An exposed valine, with an arginine one helical turn away, sits at the center of the site on this DUF1330 domain-containing protein from Actinomycetota.

Target sequence: MTAYVISDVVGLDPELIAQYRTLARASIQRYDGQYLTNVGNTIDHVEGDWQPANIVLLSFPSMKRAREWYTSQEYAPALVVRRTALRRSLIFVAGADES

The starting design is a 94-residue minibinder: DLMERFEEILEEIARVLRQLKGTDSDPELIKLLIKIVKRLYRYFLRNSRDEREKEEIKRRFEEIYRDLEEAYFKVKEEEEEEEEEEEEEEEEEE

Backbone model:
Amino acid sequence: MTAYVISDVVGLDPELIAQYRTLARASIQRYDGQYLTNVGNTIDHVEGDWQPANIVLLSFPSMKRAREWYTSQEYAPALVVRRTALRRSLIFVAGADES
Amino acid sequence: DLMERFEEILEEIARVLRQLKGTDSDPELIKLLIKIVKRLYRYFLRNSRDEREKEEIKRRFEEIYRDLEEAYFKVKEEEEEEEEEEEEEEEEEE
């Protein structure tokens, strides 16, 4: 069952964001993750009070794989940069079966 | 605030270092963390306007640098000891 990682991101420092993205992308790829959308893509605010400026959406093959990625040694260095580079909320969401 | 973010980053560095030491340690990941910490050091010094902040930043990063280098060399030493033990076992098989 596919898992999704959804993040509402506010960038703080452009140089460190670039560094974070490079490190994060490598770790995501190692754990079979994919970017479905990222910072800079169009967001239409259709209704409601939630007004995100940037959304990151990832998919992983499973919730287990997403958790393994998040706690991995490969992602850990990116997390060090992340706190200075950006602020975010981040959740994991289980996908529906599509078979 | 800068110093609040600084304290958060120090906690994260310590957590990540513990993680990188506690499993099949890869010294290249510790080396990568050292490079990241050097960049963050420059970032915090550059963005600090207060000499007291700069002194605290310097002091805390010097402690972190020592911990990181010590961890890197310890992992490298363990790697070298394992290689030496393998070589000694091969020599003893004669």

Its first helix runs past the target's Gln73, Ala76, Val80 and Arg83. Its second crosses Pro77, Val80, Val81 and Thr84 and reaches the target's stretch from Asp13 to Leu23. All structures and binding outcomes here come from computation, not measurement. Every swap is in the binder, and each variant is compared with the baseline, the best design up to that point.

## Glu12→Gln

On the first helix, Glu12 lies against the target's Val80 and forms a salt bridge with its Arg83. With Glu12→Gln, predicted binding is reduced, and the starting design stays. The variant has no reliable placement on the target. Glutamine keeps the size but drops the charge, so the starting pose probably leans on that ion pair.

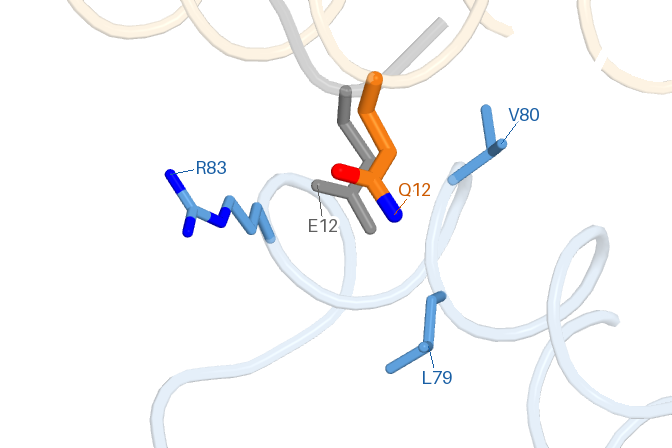
Glu12→Gln near target Leu79, Val80 and Arg83, with the old side chain gray, the new one orange and the target's residues blue. These views use one predicted model apiece and draw its polar contacts as dashes; only those that persist from model to model count as bonds in the text.

## Arg5→Glu + Ile36→Val

Arg5, early in the first helix, grazes the target's Leu12 and Thr84, while Ile36, on the second, covers its Leu23, Pro77, Val80 and Val81. Computed binding goes up, making this the baseline. The binder shifts: Val36 sits on target Val80, Val81 and Thr84, and Glu5 just reaches Arg83. Charge reversal near that arginine could help, as could a smaller side chain in the middle of the interface, but the two cannot be separated.

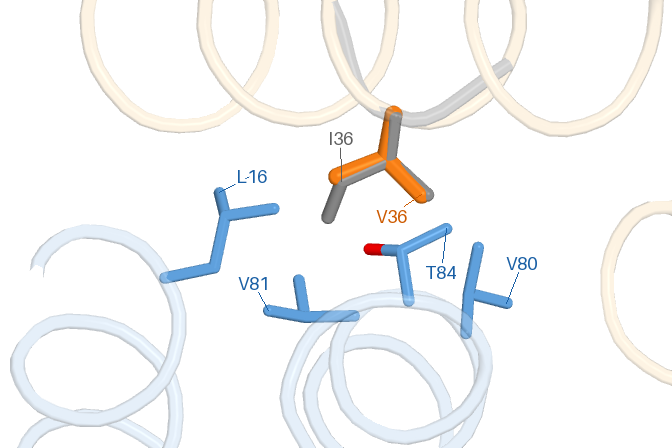
Overlay of Ile36→Val beside target Leu16, Val80, Val81 and Thr84.

## Leu33→Arg + Leu40→Tyr

These second-helix leucines rest on the target's Val80 and Thr84, respectively. The variant underperforms badly in silico and is dropped. No dependable complex emerges. A charge against valine and a bulky ring against threonine are both plausible causes.

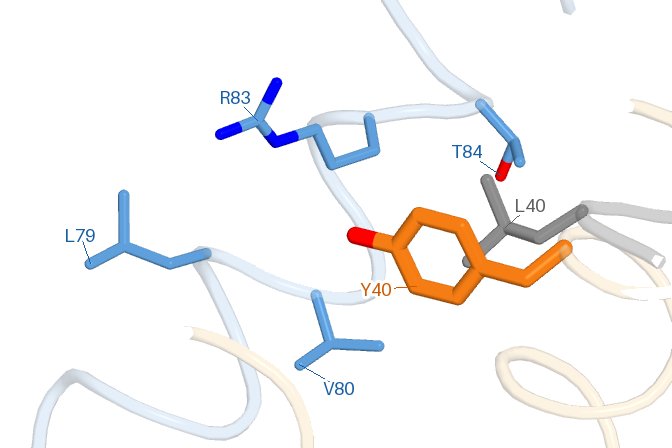
Overlay of Leu40→Tyr beside target Val80, Arg83 and Thr84.

## Glu12→Tyr + Val16→Met

Glu12 pairs with target Arg83, and Val16, a turn further along, contacts the target's Ala76 and Pro77. Predicted binding is greatly reduced, so the baseline stands. The binder's position becomes uncertain. The acid is gone again, and both replacements are larger, which may hold the first helix off the surface.

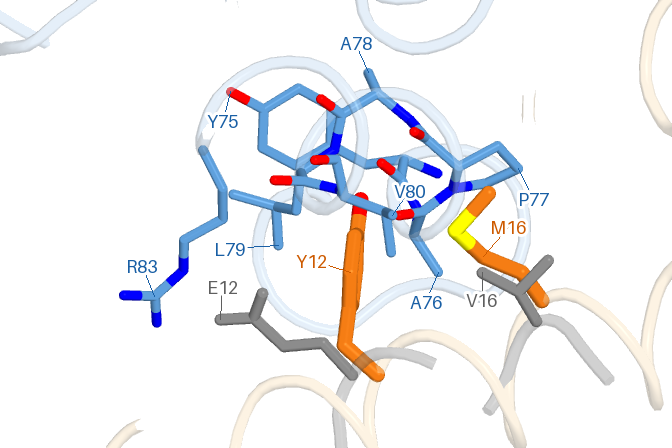
Overlay of Glu12→Tyr + Val16→Met along target Ala76, Pro77, Val80 and Arg83.

## Leu29→Val + Leu40→Phe

Leu29, near the start of the second helix, lies across the target's Leu23 and Pro77, and Leu40 meets its Thr84. Computed binding goes down steeply, and neither swap is kept. There is no trustworthy pose to inspect. A ring at 40 has now accompanied two losses, but shortening Leu29 could explain this one.

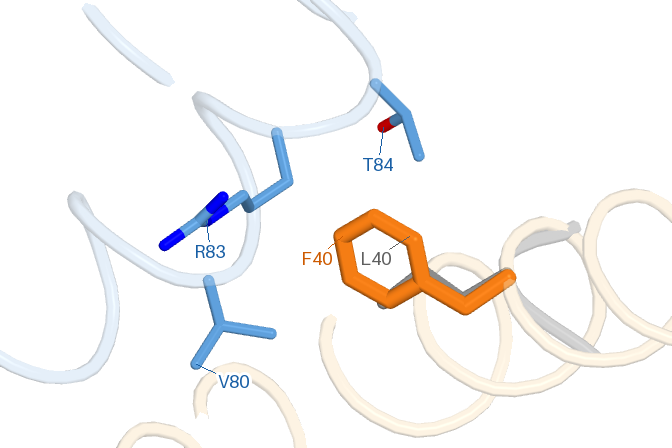
Overlay of Leu40→Phe near target Val80, Arg83 and Thr84.

## Arg39→Lys

Arg39, on the second helix, makes a salt bridge to the target's Asp13 and leans on its Leu16. Arg39→Lys is predicted to improve binding and joins the baseline. Lys39 pairs with target Glu15 instead and lies against target Gln19. As the pose moves, the binder's Glu12 and Val16 regain Val80, and its own Gln19 hydrogen-bonds to the backbone of target Thr71. Lysine keeps the positive charge in a slimmer form, which may let both helices seat better.

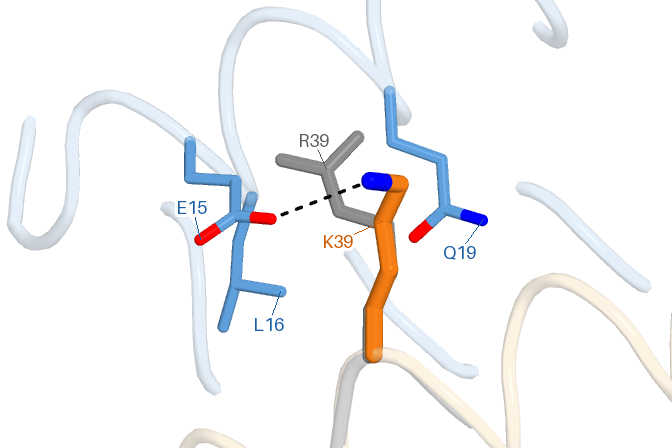
Overlay of Arg39→Lys with target Glu15, Leu16 and Gln19.

## Leu29→Val

In the present pose, Leu29 reaches the target's Gln73 and Glu74. On its own, Leu29→Val sharply reduces predicted binding and is discarded. Val29 lands on target Pro77, and the binder shifts, losing its Glu8–Arg83 salt bridge, the hydrogen bond to Thr71 and the contact of its Leu20 with Gln73. Leucine's extra reach seems to hold this end in place. This swap may also have been enough to cause the earlier loss alongside Phe40.

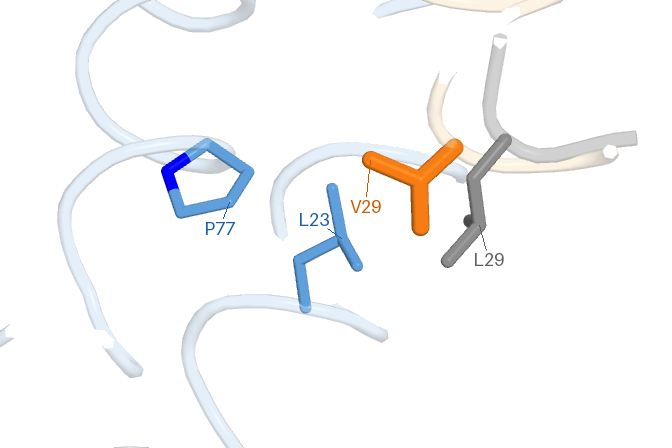
Overlay of Leu29→Val near target Leu23 and Pro77.

## Glu8→Leu + Ile9→Thr

Both first-helix residues engage target Arg83, Glu8 through a salt bridge and Ile9 through packing. The pair outperforms the baseline in silico and is carried forward. Leu8 now lies against the arginine, while Thr9 only brushes it and Thr84. The binder's Glu12 loses its salt bridge too, so ion pairs with Arg83 are not indispensable in this setting. Arginine's aliphatic stem may suit leucine, though neither swap is tested alone.

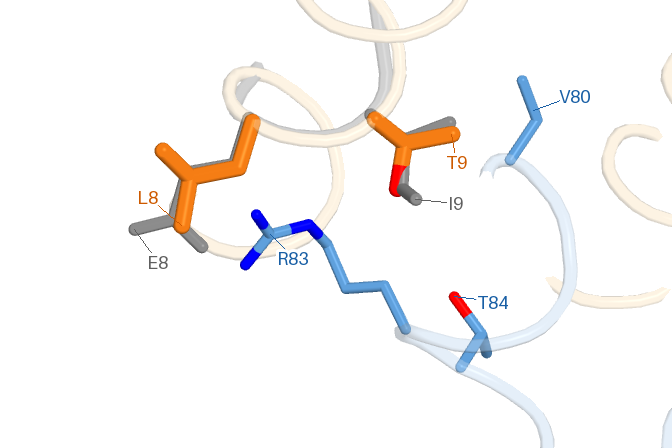
Glu8→Leu + Ile9→Thr beside target Val80, Arg83 and Thr84.

## Leu8→Lys + Leu29→Glu

Leu8 covers target Arg83, and Leu29 touches the target's Gln73 and Glu74. Here computed binding goes far down, leaving the baseline as it is. Both new side chains make only glancing contacts. The shifted binder recovers the Glu12–Arg83 salt bridge, but its first helix gives up contacts with target Val80 and Thr71. Each swap puts a charge near a like charge, so repulsion at either end is a reasonable explanation.

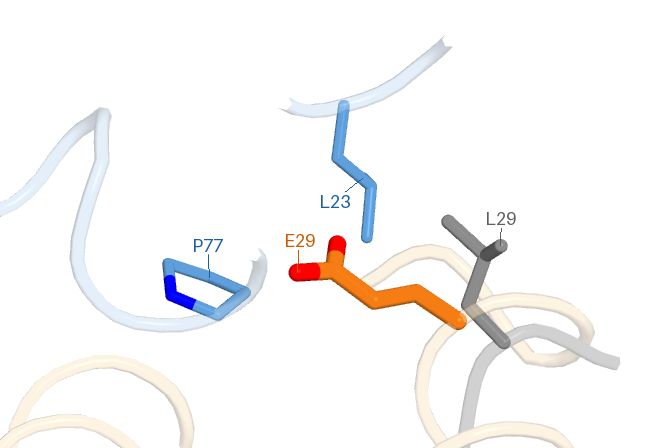
Overlay of Leu29→Glu near target Leu23 and Pro77.

## Leu40→Ile

Leu40 spans the target's Leu16 and Thr84. Its isomer is predicted to impair binding, and leucine stays. Ile40 contacts target Val80 and Val81 instead, and the backbone hydrogen bond between binder Lys35 and target Gln19 disappears. With size and hydrophobicity unchanged, shape is the likely issue: isoleucine branches closer to the backbone and no longer bridges the same residues.

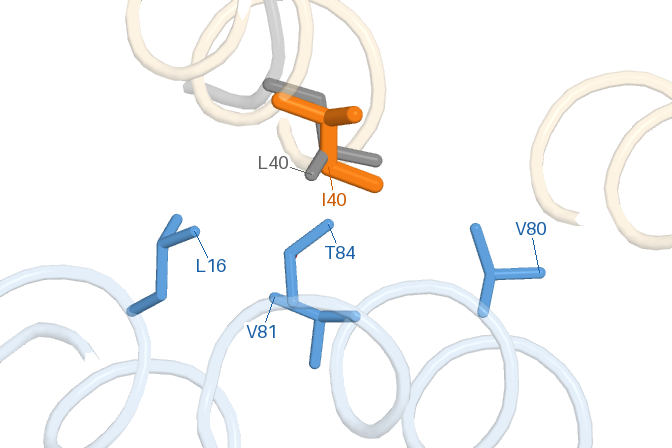
Leu40→Ile among target Leu16, Val80, Val81 and Thr84.

## Lys35→Ser + Val36→Arg

Lys35 has that backbone hydrogen bond with target Gln19, and Val36 nestles among the target's Gln19, Pro77, Val80 and Val81. Predicted binding is heavily reduced, and both swaps are set aside. No convincing pose remains. A long, charged side chain on this largely nonpolar patch is the likelier culprit, although serine may also weaken the helix.

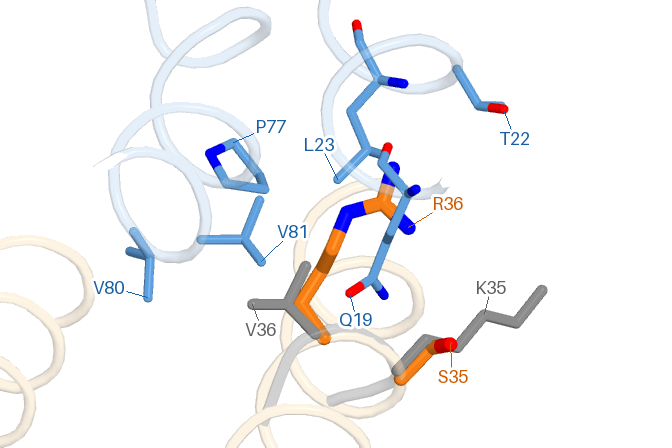
Overlay of Lys35→Ser + Val36→Arg facing target Gln19, Pro77, Val80 and Val81.

## Leu20→Ile + Leu33→Glu

Leu20, late in the first helix, touches target Gln73, and Leu33 sits on target Val80. This variant underperforms by a wide margin in silico and is not retained. The binder cannot be placed with confidence. Glutamate, like arginine before it, probably makes a poor cover for the valine, but Ile20 may contribute.

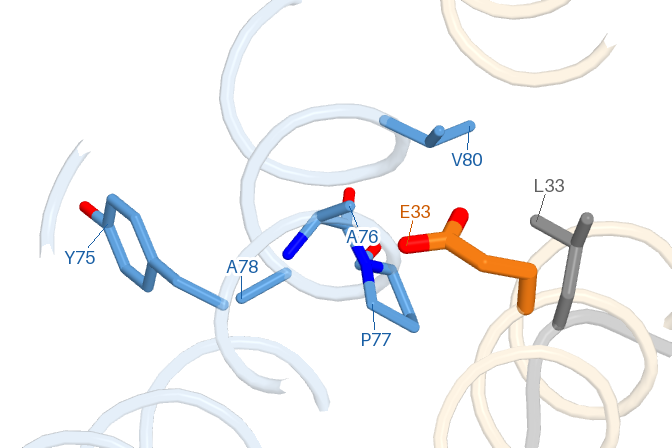
Overlay of Leu33→Glu near target Ala76, Pro77 and Val80.

## Leu33→Ala + Lys35→Gly

Leu33 contacts target Val80, and Lys35 shares a backbone hydrogen bond with target Gln19. Trimming both is predicted to impair binding severely, so the baseline holds. Ala33 merely skims target Pro77, and Gly35 scarcely meets Gln19. The binder's Ile13 picks up Val80 and its Leu40 picks up Val81, without making up the loss. Missing nonpolar bulk and glycine's tendency to loosen helices could both matter.

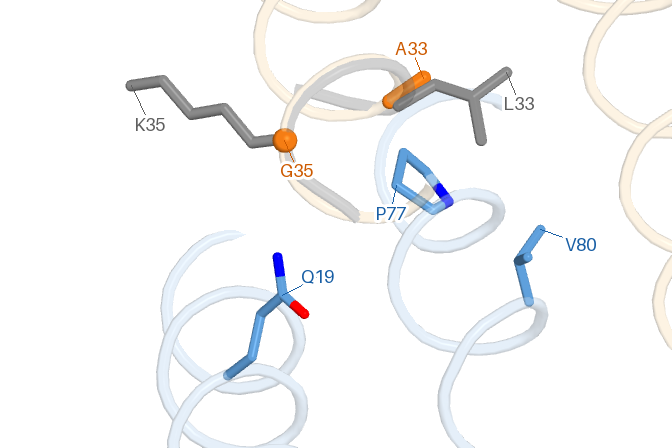
Leu33→Ala + Lys35→Gly opposite target Gln19, Pro77 and Val80.

## Glu12→Asp + Leu32→Ala

Glu12 currently rests on target Val80 without a salt bridge, and Leu32, on the second helix, touches target Leu23. Predicted binding is improved, and both swaps enter the baseline. Asp12 keeps Val80 and restores the salt bridge to Arg83, while the binder's Glu5 gains packing and a hydrogen bond with target Thr84. Ala32 has only faint contact with the target. The shorter acid may fit the spacing better, or losing bulk at 32 may let the binder settle.

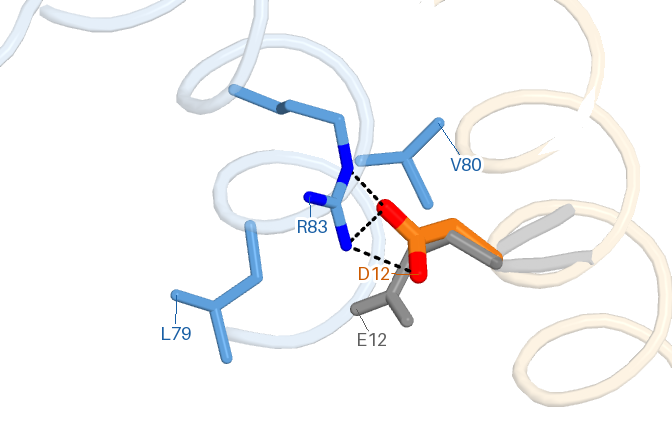
Glu12→Asp next to target Leu79, Val80 and Arg83.

## Leu33→Ala + Tyr43→His

Leu33 still lies on target Val80, and Tyr43, further along the second helix, spreads over the target's Asp13, Leu16 and Thr84. Computed binding goes down markedly, and the variant is rejected. Ala33 has no lasting contact, His43 misses Asp13, and the binder's Leu40 loses target Leu16. Two large losses with different partners cast suspicion on Ala33, though the smaller ring may add to this one.

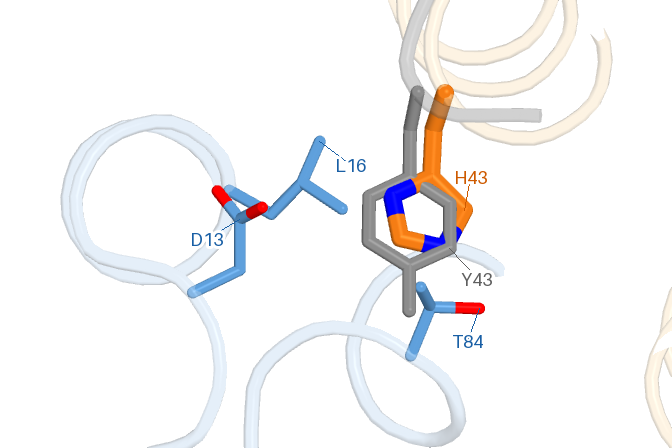
Tyr43→His against target Asp13, Leu16 and Thr84.

## Val16→Ile + Arg18→Lys

On the first helix, Val16 contacts the target's Ala76 and Val80, whereas Arg18 has no consistent partner. The variant underperforms in silico, and the baseline is kept. Ile16 touches the same two residues and Lys18 remains free, but the binder's Asp12 comes off Val80. The extra carbon may nudge the helix outward, though such modest contact changes leave the cause uncertain.

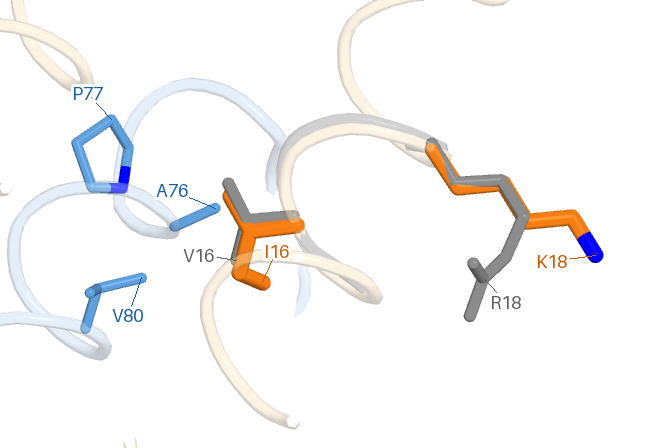
Val16→Ile + Arg18→Lys, with target Ala76, Pro77 and Val80.

## What the predictions favor

The best design carries Arg5→Glu + Glu8→Leu + Ile9→Thr + Glu12→Asp + Leu32→Ala + Ile36→Val + Arg39→Lys. Its predicted binding is greatly improved over the start, and its interface is modelled with confidence.

Final sequence: DLMEEFELTLEDIARVLRQLKGTDSDPELIKALIKVVKKLYRYFLRNSRDEREKEEIKRRFEEIYRDLEEAYFKVKEEEEEEEEEEEEEEEEEE

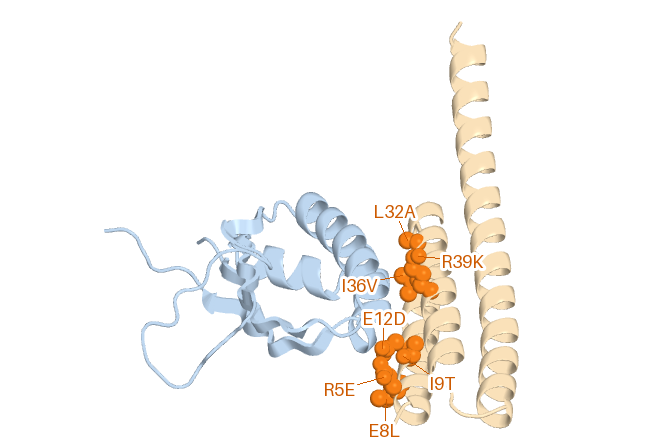
The whole final complex, with the target pale blue, the binder pale orange and side chains that differ from the start as orange spheres.

The predictions favor a compact nonpolar cover for the target's Val80, supplied by the binder's Val16, Leu33 and Val36. Leucines flank it, with Leu29 on target Gln73 and Glu74 and Leu40 between target Leu16 and Thr84, where binder Tyr43 also lies. Single swaps support both leucines; the evidence at 16, 33, 36 and 43 comes only from paired swaps.

Around this center, the target's Arg83 is well served by an acid at binder position 12 and a leucine at 8. The target's acidic edge takes positive side chains, with Lys39 and Arg42 on Glu15 and Arg46 on Asp13, and lysine is preferred to arginine at 39. The binder's Glu5 and Gln19 add hydrogen bonds to target Thr84 and the Thr71 backbone.

Computed binding argues against charges at binder positions 33 and 36, alanine at 33, extra bulk at 16, removing the acid at 12, and replacing leucine at 29 or 40, even with a close nonpolar relative.